The target is a hydrophobin from Puccinia graminis f. sp. tritici: MKLSTTSFGIPMVILLFQLQASQVASFGCVNAGQDFPYPHCASKVRQESYSDGERIDVVDLIAAPWNGDFHYCDKDPFKTEACCKTDNPEFSVTKLILPDICHRPDGTRLLLN

The starting binder is a 66-residue miniprotein: QSKYIEERIKALIKRVESSESVSEATKRILIGFLRELLKKLKKKSVSESYAEIALEAAQKILEESQ

The site on the target combines strand residues (Tyr50, Glu54, Ile56 and Phe91 through Thr94), helical residues (Leu96, Ile97, Asp100 and Ile101) and nearby loops. The binder meets it with its second and third helices. All structures and binding effects here are computed, and none has been checked by experiment. Each candidate is compared with the baseline, the best design up to that point.

The first candidate changes Ile61 to Val and is expected to be a stronger binder. Both side chains, on the third helix, rest against the target's Leu96 and Ile97, and binder Ala57 now also reaches Asp100. Losing a methyl group may let the helix settle closer. Val61 enters the baseline.

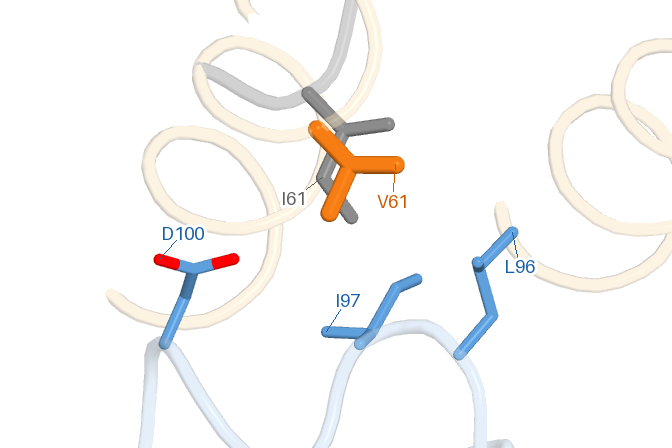
Ile61 to Val beside target Leu96, Ile97 and Asp100, with the old side chain gray, the new one orange and the target's residues blue. These views use one predicted model apiece and draw its polar contacts as dashes; some don't hold up in repeat predictions, and the text doesn't count them.

With Lys60 to Tyr and Glu64 to Asp, computed binding drops sharply. Lys60 forms a salt bridge with the target's Asp100, whereas tyrosine only grazes Asp100 and Lys85. Asp64 withdraws from the like-charged Asp100, but any relief is probably outweighed by the lost bridge.

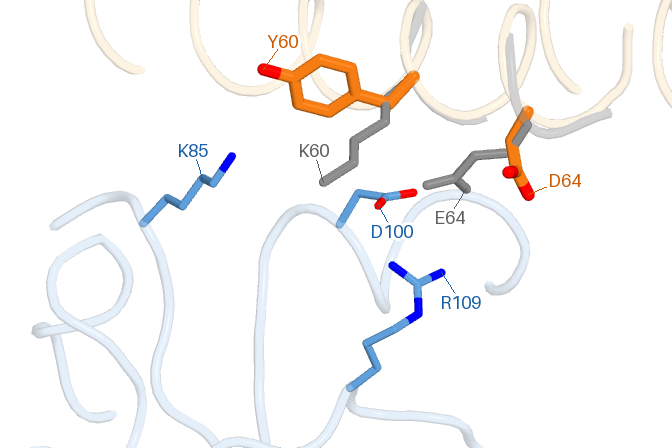
Lys60 to Tyr and Glu64 to Asp, with target Lys85, Asp100 and Arg109.

Phe33 to Asn and Glu36 to His, both on the second helix, together score far below the baseline. Phe33 normally covers the target's Val93, Thr94 and Ile97, and Glu36 hydrogen-bonds to Ser51. The candidate cannot be placed reliably on the target. Losing the aromatic ring is a plausible cause, though the mutations are not separated.

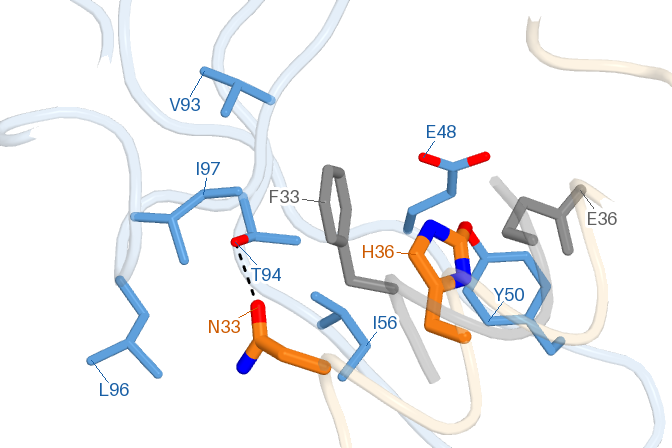
Phe33 to Asn and Glu36 to His, with target residues including Tyr50, Val93, Thr94 and Ile97.

Ile29 to Val leaves predicted binding essentially unchanged. The shorter side chain keeps the target's Thr94 and Leu96 but lets go of Ile56, suggesting that this contact is dispensable here. The baseline retains Ile29.

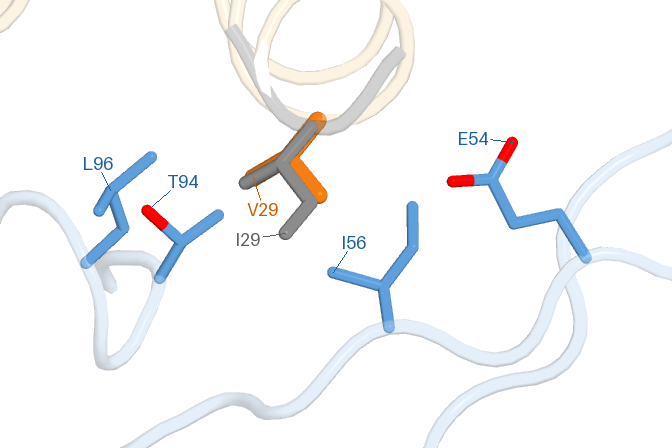
Ile29 to Val, with target Ile56, Thr94 and Leu96.

Combining Gly32 to Leu with Tyr50 to Phe is expected to enhance affinity. Glycine hardly reaches the target, while leucine lies against its Tyr50, Glu54 and Ile56 and is also a better helix former. Binder Phe50 keeps the ring contacts with Thr86 and Phe91 but gives up a hydrogen bond to the backbone of Ser92. Either mutation could contribute, and both are carried forward.

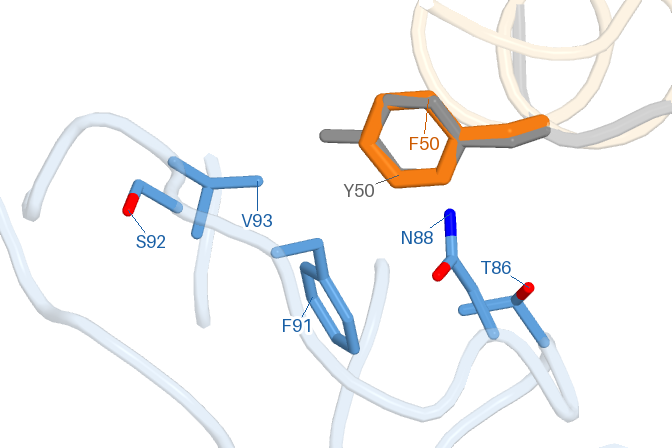
Binder Tyr50 to Phe, with target Thr86, Phe91 and Ser92.

The pair Glu36 to Ser and Val61 to Asn scores about level with the baseline. Serine, like glutamate, only brushes the target's Tyr50. Asn61 holds Leu96 but loses Ile97, while binder Ile53 and Ala57 pick up Ile101 and Ile97, and Leu32 slips off Ile56. These shifts may cancel. Neither mutation is kept.

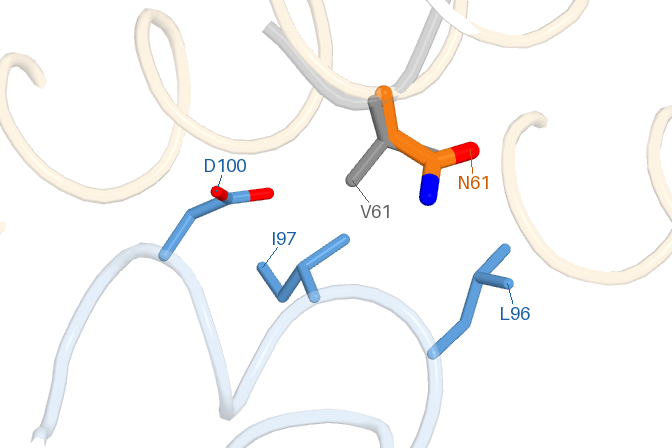
Val61 to Asn, with target Leu96, Ile97 and Asp100.

For Glu36 to Val with Phe50 to Tyr, the predicted effect is negative. Val36 has no lasting contact with the target. The restored tyrosine meets Thr86 and Phe91 as phenylalanine does, but its earlier hydrogen bond does not reappear. An unpaired hydroxyl or valine's poor fit to helices could be responsible.

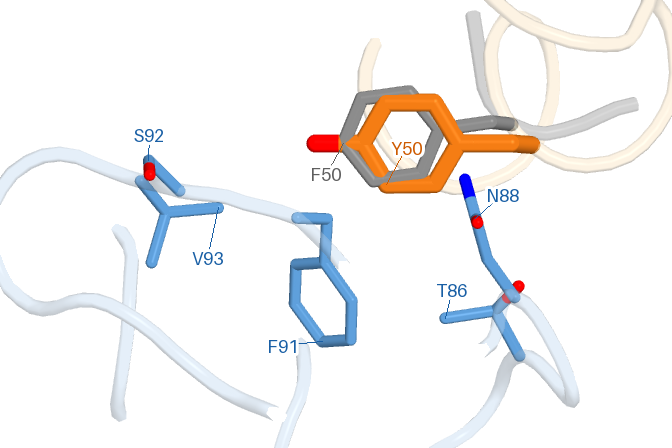
Binder Phe50 to Tyr, with target Thr86, Phe91 and Ser92.

Changing Ala54 to Glu and Glu64 to His is expected to give a much weaker binder. Ala54 lies just within reach of the target's Ile97 and Ile101, and glutamate puts a charge against Ile97. His64 only skims Asp100 and Arg109. Despite some new packing by binder Ile53 and Ala57, Arg28, Ile29 and Phe33 each lose contact, hinting that the larger residue 54 displaces the binder.

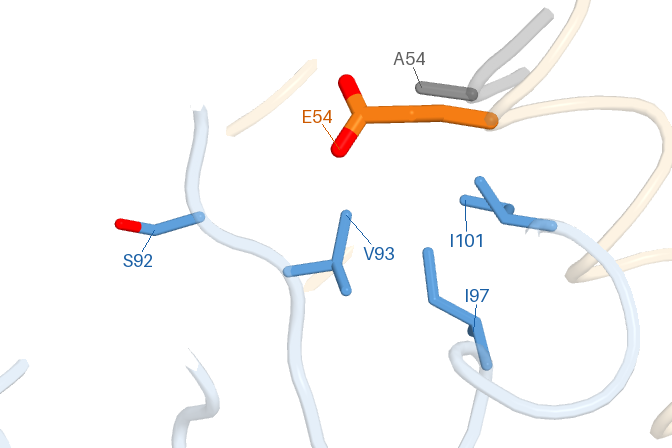
Ala54 to Glu, with target Val93, Ile97 and Ile101.

Phe50 to Leu together with Ala57 to Ser sends computed binding far down. Leucine still touches the target's Thr86 and Phe91 and adds Asn88, while serine keeps alanine's contacts and hydrogen-bonds to Asp100. The contacts alone do not explain the drop. Leucine may be a poor substitute for a flat ring, or the hydroxyl may be costly beside Ile101.

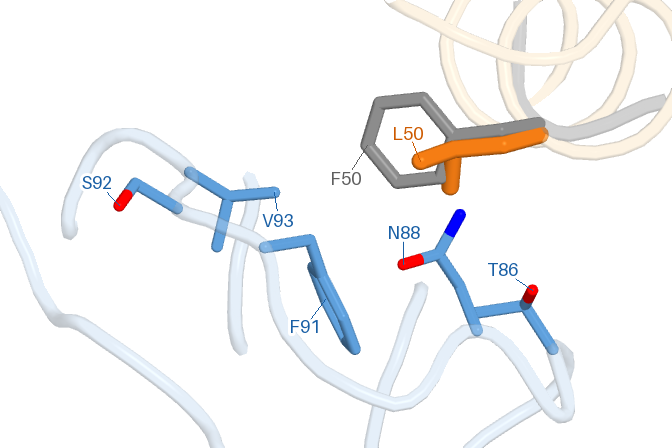
Phe50 to Leu, with target Thr86, Asn88 and Phe91.

On its own, Ala57 to Ile is expected to reduce affinity greatly. Alanine fits against the target's Asp100 and Ile101, but with isoleucine no dependable binding arrangement emerges. There is probably too little room for a branched side chain.

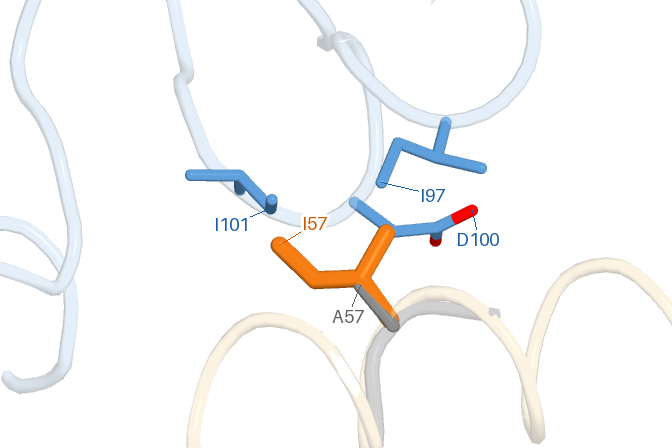
Ala57 to Ile, laid onto the earlier design's pose, with target Ile97, Asp100 and Ile101.

The candidate carrying Val61 to Met scores far below the baseline. Methionine touches the same target residues, Leu96 and Ile97, but binder Lys60 no longer packs against Asp100. Alongside the results for isoleucine and asparagine, this suggests that compactness matters more than hydrophobicity at position 61.

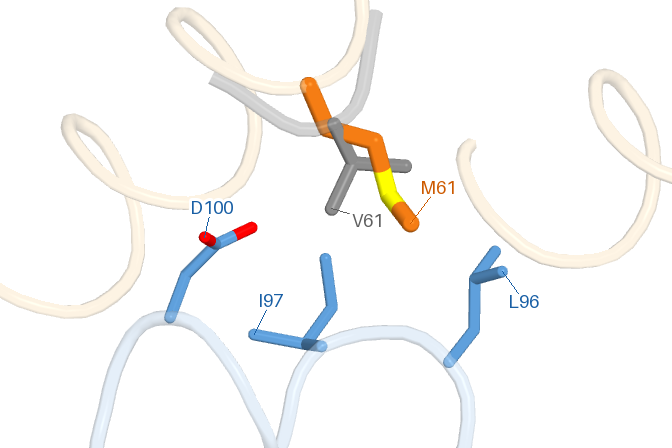
Val61 to Met, with target Leu96, Ile97 and Asp100.

Phe50 to Ser has a strongly negative predicted effect. The ring that lies against the target's Thr86 and Phe91 is gone, and the binder's placement becomes uncertain. A small polar residue presumably cannot cover that surface, which also fits the poor showing of the Leu50 candidate.

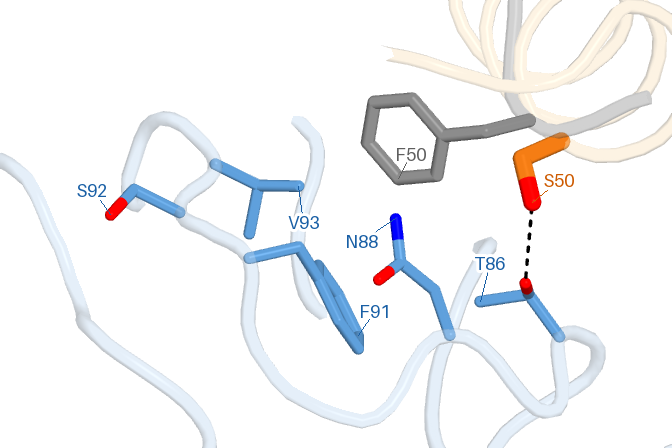
Phe50 to Ser, with target Thr86, Phe91 and Ser92.

When the mutation is Leu30 to Phe, computed binding falls steeply. Leucine, on the second helix, contacts the target's Leu96, and phenylalanine reaches Ile97 too. Binder residues 50, 53 and 57 gain contacts, but Ile29 loses Thr94 and Ala57 loses Asp100. The ring may force a less favorable fit despite touching more of the target.

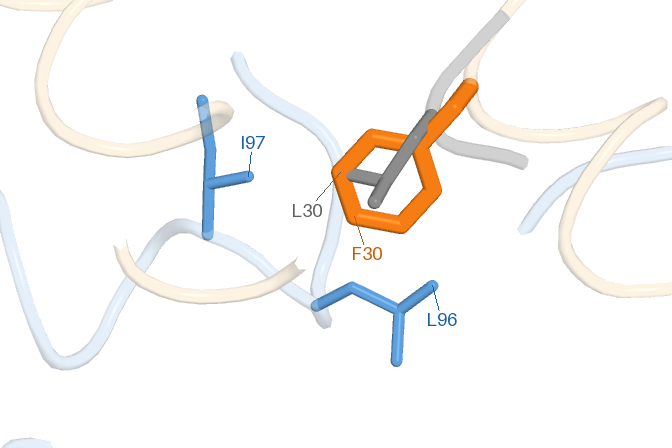
Leu30 to Phe, with target Leu96 and Ile97.

Ile29 to Thr plus Leu62 to Phe scores above the baseline. Threonine keeps the target's Thr94 and Leu96 and releases Ile56, just as valine did without benefit. Residue 62 makes no sustained target contact before or after. Binder Ile53 gains Ile101 and Ala57 gains Ile97, although Lys60 nears the like-charged Arg109. Threonine's hydroxyl or repacking within the binder might explain the gain, but the contacts do not settle it. Both mutations join the baseline.

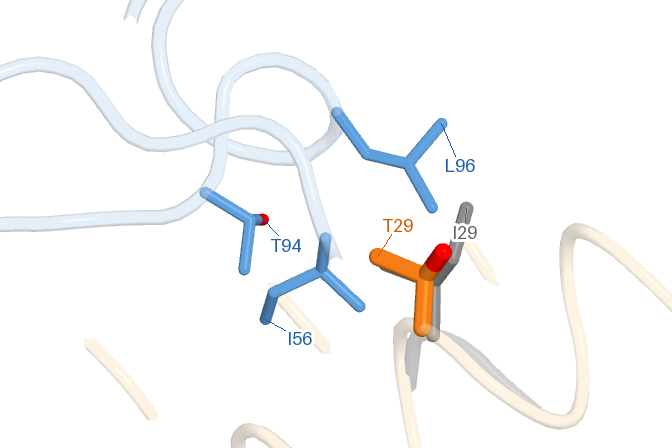
Ile29 to Thr, with target Ile56, Thr94 and Leu96.

Ser23 to Pro makes no real difference to computed binding. This binder loop position stays clear of the target with either residue, and serine is retained.

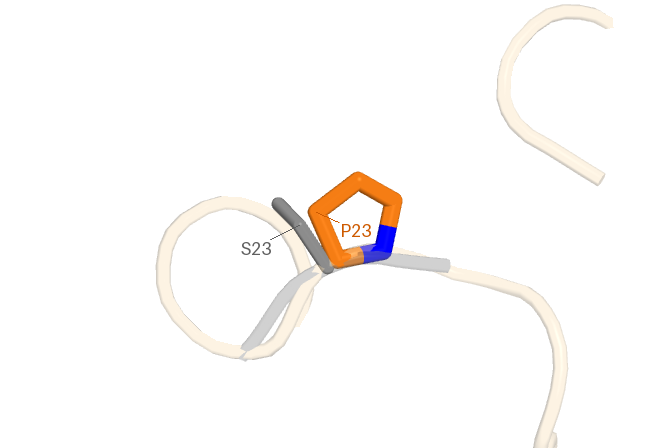
Ser23 to Pro, with no target residue close enough to be drawn.

The predicted effect of Gln59 to Glu is neutral. Neither side chain, on the third helix, engages the target. Binder Thr29 picks up Ile56 without evident benefit, and the mutation is not adopted.

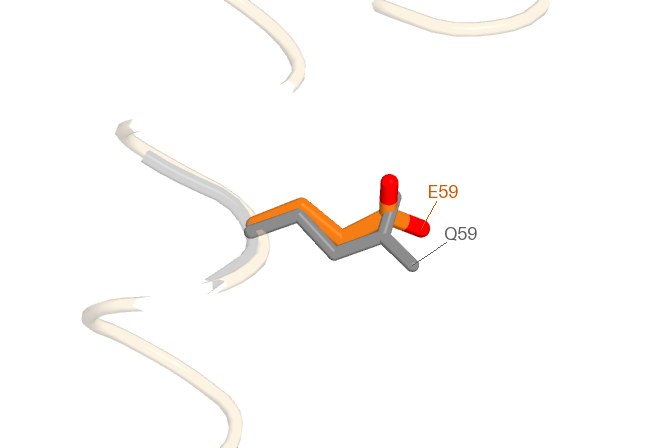
Gln59 to Glu, with no target residue near enough to show.

The best design carries Ile29 to Thr, Gly32 to Leu, Tyr50 to Phe, Ile61 to Val and Leu62 to Phe. It is expected to be a much stronger binder than the starting design, and its interface is modeled with confidence.

Its sequence is: QSKYIEERIKALIKRVESSESVSEATKRTLILFLRELLKKLKKKSVSESFAEIALEAAQKVFEESQ

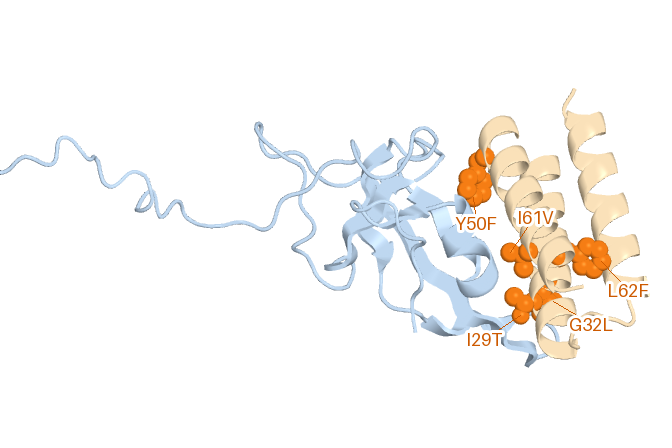
The final complex, with the target pale blue, the binder pale orange and the side chains that differ from the start as orange spheres.

For this target, the predictions favor nonpolar side chains of closely matched size. On the binder's second helix, that means Phe33 over the target's Val93, Thr94 and Ile97, Leu30 against Leu96, and Leu32 against Tyr50, Glu54 and Ile56. Binder position 29 accepts isoleucine, valine or threonine. On the third helix, they favor an aromatic ring at 50, probably phenylalanine, against the target's Thr86 and Phe91, with Ile53 reaching Lys85, Thr86 and Ile101. Facing the target's helix, small residues fare best: alanine at 54 and 57, and valine at 61. Binder Arg28 and Lys60 supply salt bridges to Glu54 and Asp100.

The predictions argue against added bulk at binder positions 30, 57 and 61, and against losing the ring at 50. Less certainly, because these mutations come paired with others, they also disfavor a charge at 54 and the replacement of Phe33 or Lys60.